User: How can a small protein grip a site where hydrophobic patches and exposed backbone lie among positively charged side chains? My target is a prolyl-tRNA synthetase associated domain-containing protein from Streptococcus.

Target sequence: MLYTSDIFTDKPDTFQSELQENVYHVLEELSISYQRVETAPVISMEDCKAIDEKLNMKMVKTLFLCNRQKTKFYLFVTEGEKTFETKAFSQALEIARVSFVPKELFEEMLQTKIGAATIFSALVDKENKIQVVLDSDILANDYYGCSDGTRTGYLKLKTDDVMRKFLTFAKHEPLIIEV

Starting minibinder, 74 residues: MEKLTKEELKELVKKSPEFYNYIYAQQHGFPGEATEEQLYNFLASLYDEFDDRPEFIERIQETAKDNGFDLELF

Predicted complex (target, then binder):
Amino acid sequence: MLYTSDIFTDKPDTFQSELQENVYHVLEELSISYQRVETAPVISMEDCKAIDEKLNMKMVKTLFLCNRQKTKFYLFVTEGEKTFETKAFSQALEIARVSFVPKELFEEMLQTKIGAATIFSALVDKENKIQVVLDSDILANDYYGCSDGTRTGYLKLKTDDVMRKFLTFAKHEPLIIEV
Amino acid sequence: MEKLTKEELKELVKKSPEFYNYIYAQQHGFPGEATEEQLYNFLASLYDEFDDRPEFIERIQETAKDNGFDLELF
Repeated sequence: MLYTSDIFTDKPDTFQSELQENVYHVLEELSISYQRVETAPVISMEDCKAIDEKLNMKMVKTLFLCNRQKTKFYLFVTEGEKTFETKAFSQALEIARVSFVPKELFEEMLQTKIGAATIFSALVDKENKIQVVLDSDILANDYYGCSDGTRTGYLKLKTDDVMRKFLTFAKHEPLIIEV
Repeated sequence: MEKLTKEELKELVKKSPEFYNYIYAQQHGFPGEATEEQLYNFLASLYDEFDDRPEFIERIQETAKDNGFDLELF
């Protein structure tokens, strides 16, 4: 079973990355309350379920997508257990079928690694090159579970705080789709 | 147009497991290694999204090239 820490409500003593540090600083700046755990590196869906059980939440799935020309980028948030289909996503936005963003570009644009994608990467998108897209299903949940930008730190937040406080601060107005 | 068979999809996974694990990880949002069964189920689901075999092959080859994989086909 995956190692998980006790639940904390304050920021870590040290940070693994600049993104992780920025996440906790913005949460403090915006007075957004959270619960978090520290974990061994997450490598499976079973690991995600252990975290969900510890924090009593449902972790979202966050996908980074682009058009074939790699000139339009989408950060899509959906429910973790929901099957993602590129055709359905693209049809809902009325765009050509999307691709997954290549690794080097993914890491450059989101300032994190595959497996640690997070809505908080909107903080580093200063030129607003990334369109945040939300599955309407996640808006029905009172709580939002996600990575803190690492593979070893996970957050439980109020959905309204993410959608109304954080995305406004990050100047990323979301598109909401049904898939 | 002739559809890829279950056996052909399994062979694709077996010939290039590192590539299919990579795109599996992207779609599932974690860096771990998937089992061959997970990779097969994932690839089968992805293939079902395409109208024809040539389009599917073109897109997976393009993805592999973009990510520096030398994709081995049939």

Model: It has to combine nonpolar contact, hydrogen bonds and complementary charge. The binder's second helix and the following loop meet target F100, I114 and M45, while acidic residues from its third helix through its fourth pair with target R97, K87, R68 and K70. All structures and effects here are a structural model's predictions, plausible but untested by experiment. Each design alters the template, meaning the best design so far.

User: What does F to H at position 30 do?

Model: It is predicted to be tolerated, with no real gain, so the template stays. In this binder loop, phenylalanine rests against target I43, S44 and M45. Histidine keeps S44 and M45, which suggests the contact with I43 is dispensable here.

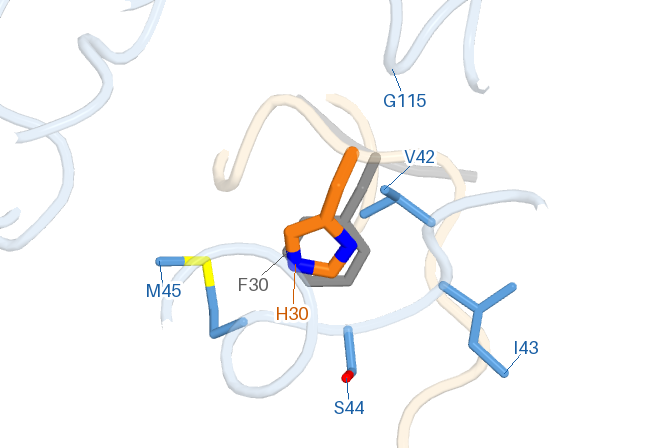
F to H at position 30, with the old side chain gray, the new one orange, and target residues including I43, S44 and M45 blue. The close-ups each come from a single predicted structure, whose polar contacts are dashed; the text goes by what most predictions agree on, which may be fewer bonds.

User: And F to I at position 50?

Model: That design is predicted to bind worse. The loop phenylalanine lies against target R97, which isoleucine hardly reaches, and binder E49 loses its salt bridge to that arginine. A flat ring may help hold R97 in place for pairing. F50 stays.

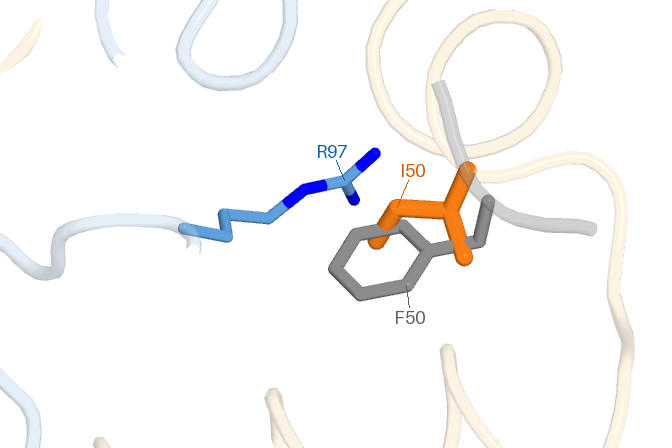
F to I at position 50, beside target R97.

User: What about A to Q at position 25 with E to L at position 62?

Model: A large predicted loss, and neither change is kept. In the template, A25 on the second helix grazes target I114, and E62 on the fourth forms a salt bridge with target R68. The variant cannot be placed reliably, so crowding at 25 and lost charge at 62 are only possible explanations.

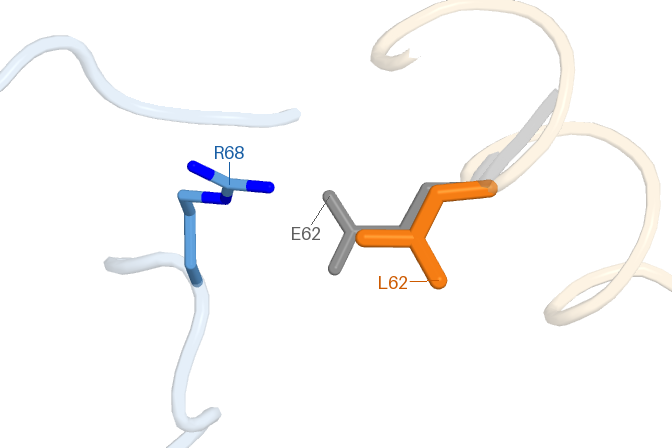
E to L at position 62 near target R68, with the variant overlaid on the template's pose.

User: Suppose we combine F to I at position 30 and R to W at position 59?

Model: The pair is predicted to bind better and becomes the template. On the fourth helix, R59 hydrogen bonds to target S99 and the R97 backbone, but puts positive charge near target R68 and R97. Tryptophan instead lies against R97 and F100 and bonds to the V98 backbone. Binder I30 retains target S44 and M45, while binder P31 picks up I43. Relief of repulsion and added packing plausibly help, though neither change is tested alone.

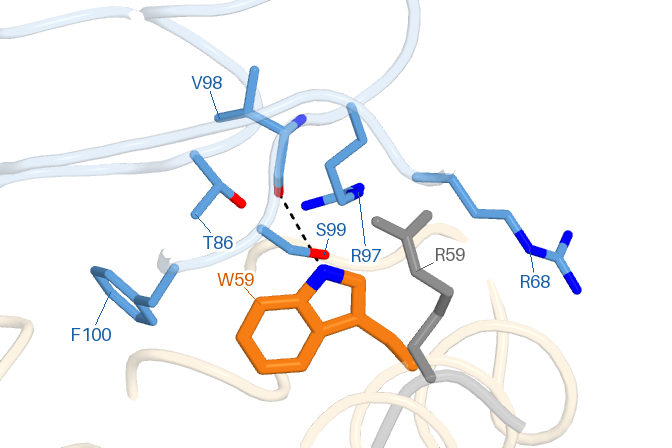
R to W at position 59, among target R68, R97, V98, S99 and F100.

User: How does I to Y at position 23 fare?

Model: It is expected to reduce affinity, so I23 remains. This second-helix isoleucine only brushes target F100, whereas tyrosine presses against it and bonds to its backbone. However, binder W59 loses both its F100 contact and its bond to target V98. The two large rings may compete for space.

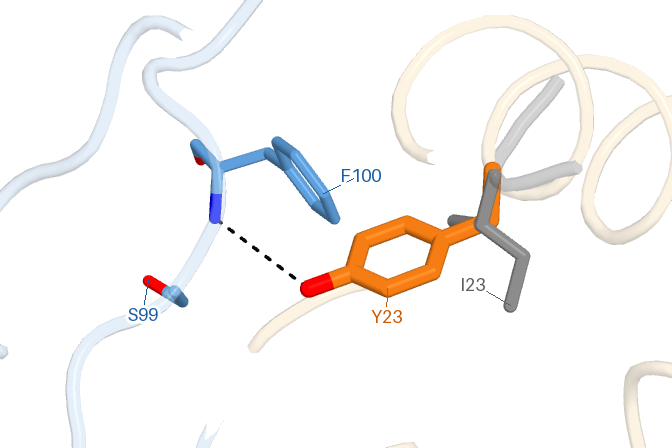
I to Y at position 23, with target S99 and F100.

User: What happens with Q to N at position 27?

Model: This is a large predicted gain, and N27 joins the template. Both amides hydrogen bond from the second helix to the backbone of target F84 and touch F100, but the shorter asparagine no longer leans on F84. It may fit the gap with less strain, although the contacts do not explain so big an effect.

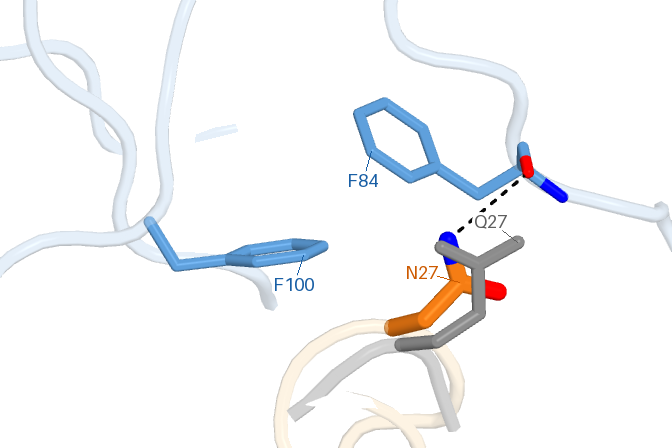
Q to N at position 27, with target F84 and F100.

User: And E to Q at position 49 together with D to V at position 66?

Model: Together they are predicted to be damaging, and the template stands. Q49, on the third helix, preserves the hydrogen bonds to target T86, K87 and R97 but forfeits the R97 salt bridge. V66, on the fourth, touches target K70 and P102 but cannot pair with K70 as aspartate does. Losing charge probably matters, though each change's share is unknown.

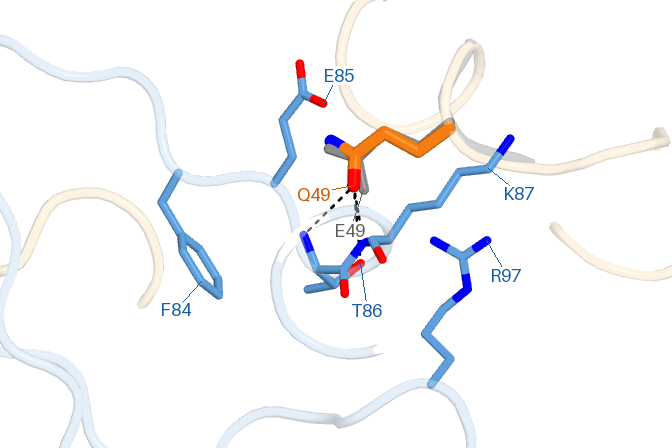
E to Q at position 49, near target E85, T86, K87 and R97.

User: What about Y to F at position 22?

Model: Predicted binding is about the same, so Y22 stays. Removing the hydroxyl from this second-helix residue removes a bond to the backbone of target K103, while the ring still meets I114. Binder N27 also loses its bond to target F84. Neither bond appears essential.

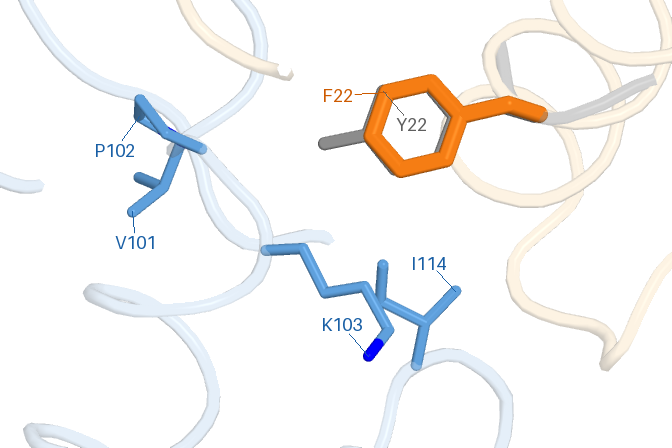
Y to F at position 22, with target K103 and I114.

User: What comes of T to Q at position 63?

Model: It is expected to enhance affinity and is carried forward. From the fourth helix, threonine scarcely reaches target S99. The longer glutamine rests against it and makes a hydrogen bond, a likely source of the gain. Binder D66 also gains contact with target P102, while binder Y22 loses its bond to K103.

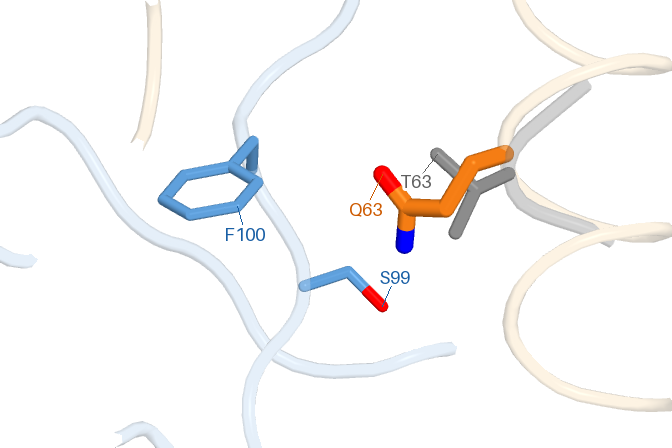
T to Q at position 63, beside target S99 and F100.

User: How about E to M at position 49?

Model: A predicted loss, so E49 is retained. Methionine keeps the contact with target E85 and the bond from its own backbone to R97, but gives up the T86 hydrogen bonds and the R97 salt bridge. These seem to outweigh the cost of placing glutamate near the negative E85.

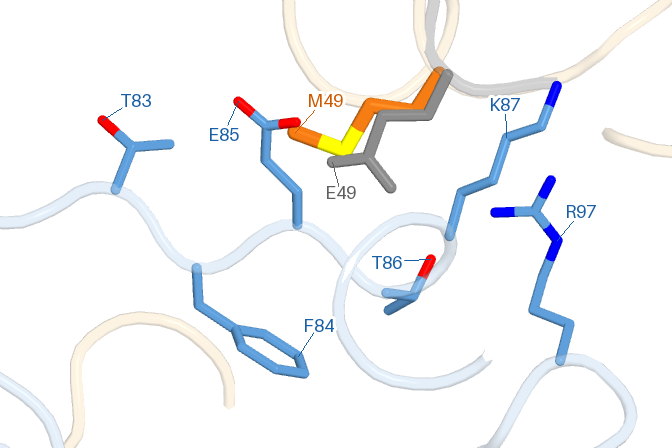
E to M at position 49, near target E85, T86 and R97.

User: And F to Y at position 50?

Model: Tyrosine is predicted to bind worse and is not adopted. It still lies against target R97 and adds a hydrogen bond to it, but binder E49 loses its salt bridge there. A backbone bond between binder G32 and target I43 also disappears. The hydroxyl may divert the arginine from a better partner.

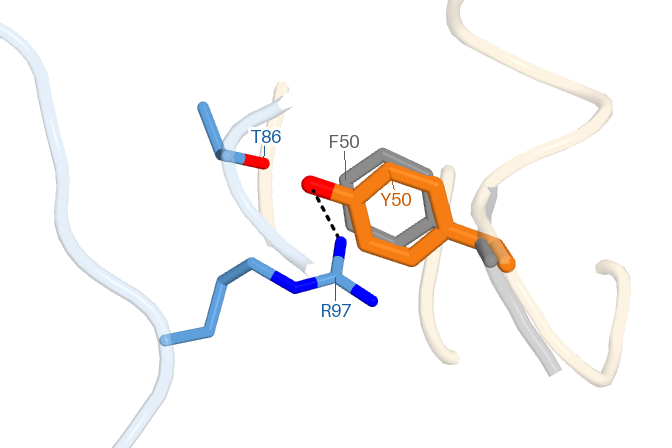
F to Y at position 50, with target T86 and R97.

User: What does Y to K at position 22 do?

Model: It is expected to reduce affinity, leaving the template as it is. Lysine abandons target I114 and only skims K103, and binder N67 loses its bond to the K103 backbone. A positive side chain probably suits neither the hydrophobic patch nor the neighboring lysine.

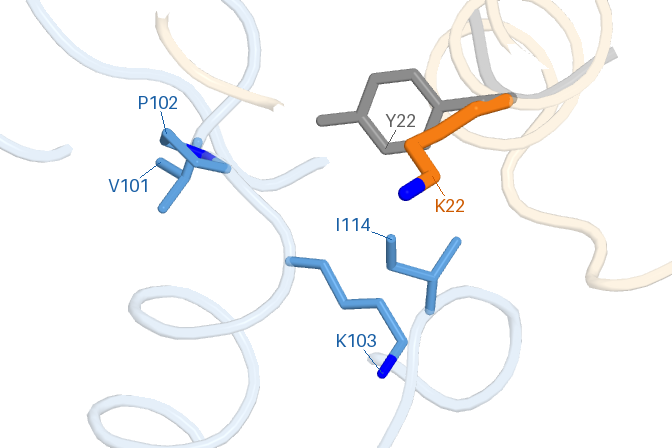
Y to K at position 22, near target K103 and I114.

User: And Y to I at position 22?

Model: That change is predicted to be tolerated, without displacing the template. Isoleucine makes only faint contact with target I114, and binder P31 loses target I43. Close packing on I114 therefore seems optional, which points toward charge as the trouble with lysine.

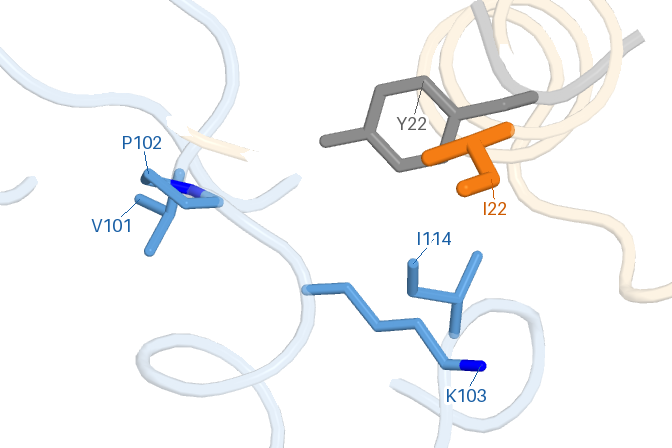
Y to I at position 22, near target K103 and I114.

User: What about Y to L at position 22 plus H to I at position 28?

Model: Expected affinity is essentially unchanged, and neither is kept. Leucine touches target K103 as well as I114. At 28, also on the second helix, histidine grazes target M45, K61 and L63, and isoleucine only the latter two. Binder I30 gains target C48, while binder P31 and G32 lose their hold on I43, so the shifts may cancel.

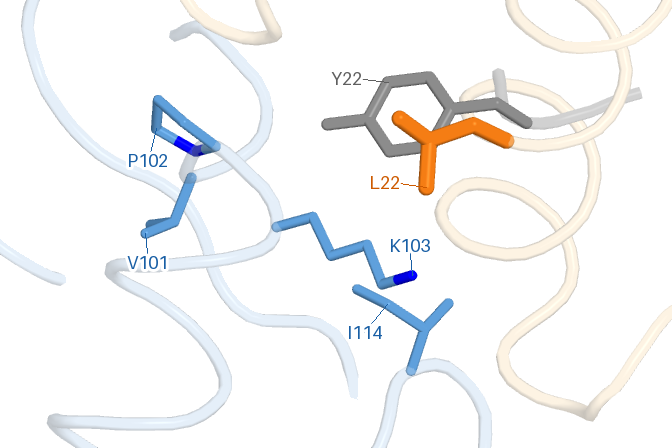
Y to L at position 22, with target K103 and I114.

User: What if H to I at position 28 accompanies D to A at position 66?

Model: This design is predicted to bind far worse and is set aside. No dependable bound arrangement emerges. Alanine cannot make D66's salt bridge to target K70, and I28 appears tolerated alongside L22, so suspicion falls on position 66 or on the combination.

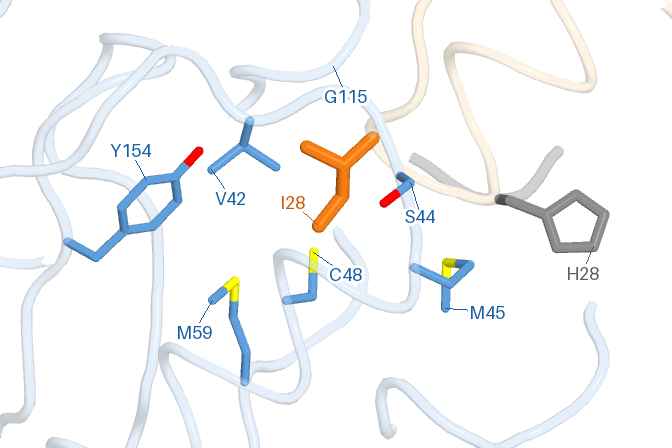
H to I at position 28, overlaid on the template's pose near target S44, M45 and C48.

User: How do Q to L at position 63 and D to E at position 66 fare?

Model: They give a predicted loss, so Q63 and D66 remain. Leucine trades the hydrogen bond with target S99 for contact with F100. Glutamate keeps the salt bridge to target K70 but no longer nestles against K70 and P102. Binder Y22 gains a bond to the backbone of target V101, apparently too little to compensate. Either change could be responsible.

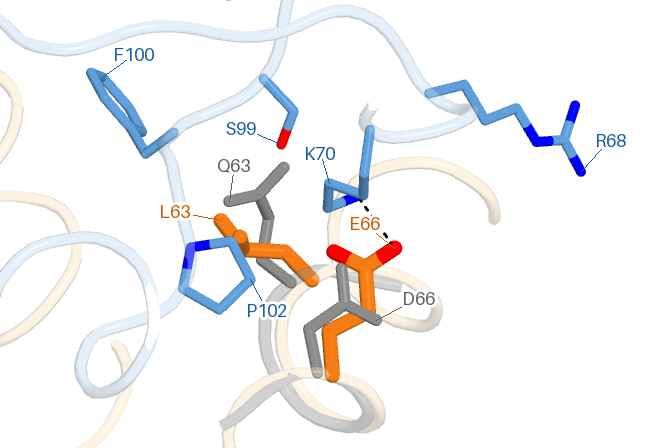
Q to L at position 63 and D to E at position 66, with target K70, S99, F100 and P102.

User: And P to G at position 31 with F to Y at position 50?

Model: The pair is predicted to be severely damaging and is dropped. The loop proline fits against target V42, I43, G115 and R151, whereas glycine offers only a backbone bond to R151. Y50 again bonds to target R97, and binder Y22 regains its bond to K103. Since Y50 alone costs less, glycine probably adds to the harm by removing packing and loosening the loop.

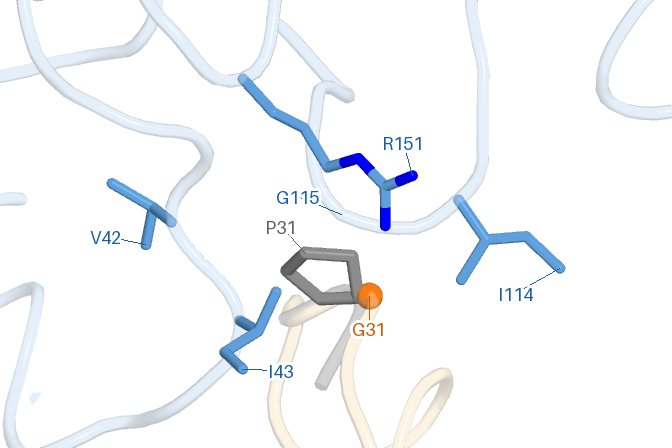
P to G at position 31, among target V42, I43, G115 and R151.

User: Which design comes out best overall?

Model: The current template, which is predicted to bind far better than the start. It carries Q to N at position 27, F to I at position 30, R to W at position 59 and T to Q at position 63.

Final sequence: MEKLTKEELKELVKKSPEFYNYIYAQNHGIPGEATEEQLYNFLASLYDEFDDRPEFIEWIQEQAKDNGFDLELF

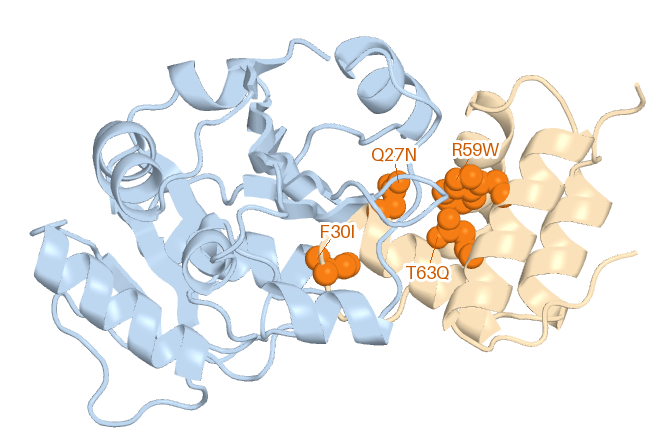
The final complex, with the target pale blue, the binder pale orange, and side chains that differ from the start as orange spheres.

User: So what does this target want from a binder?

Model: The predictions favor acids facing its positive side chains, most clearly binder E49 against target R97, supported by phenylalanine at 50. Binder E62 and D66 pair with target R68 and K70, though the evidence for them comes from combined changes. Amide length matters too, with a short asparagine favored at 27 beside target F84 and F100, and a longer glutamine at 63 reaching S99. Tryptophan at 59, introduced along with isoleucine at 30, covers target R97 and F100, and proline at 31 seats the loop around I43.

Position 22 accepts several aromatic or aliphatic side chains. The predictions argue against lysine there, tyrosine at 23, isoleucine or tyrosine at 50, glycine at 31, and neutralizing the interface acids. They also disfavor adding a hydrogen bond at the expense of a neighbor's salt bridge or packing.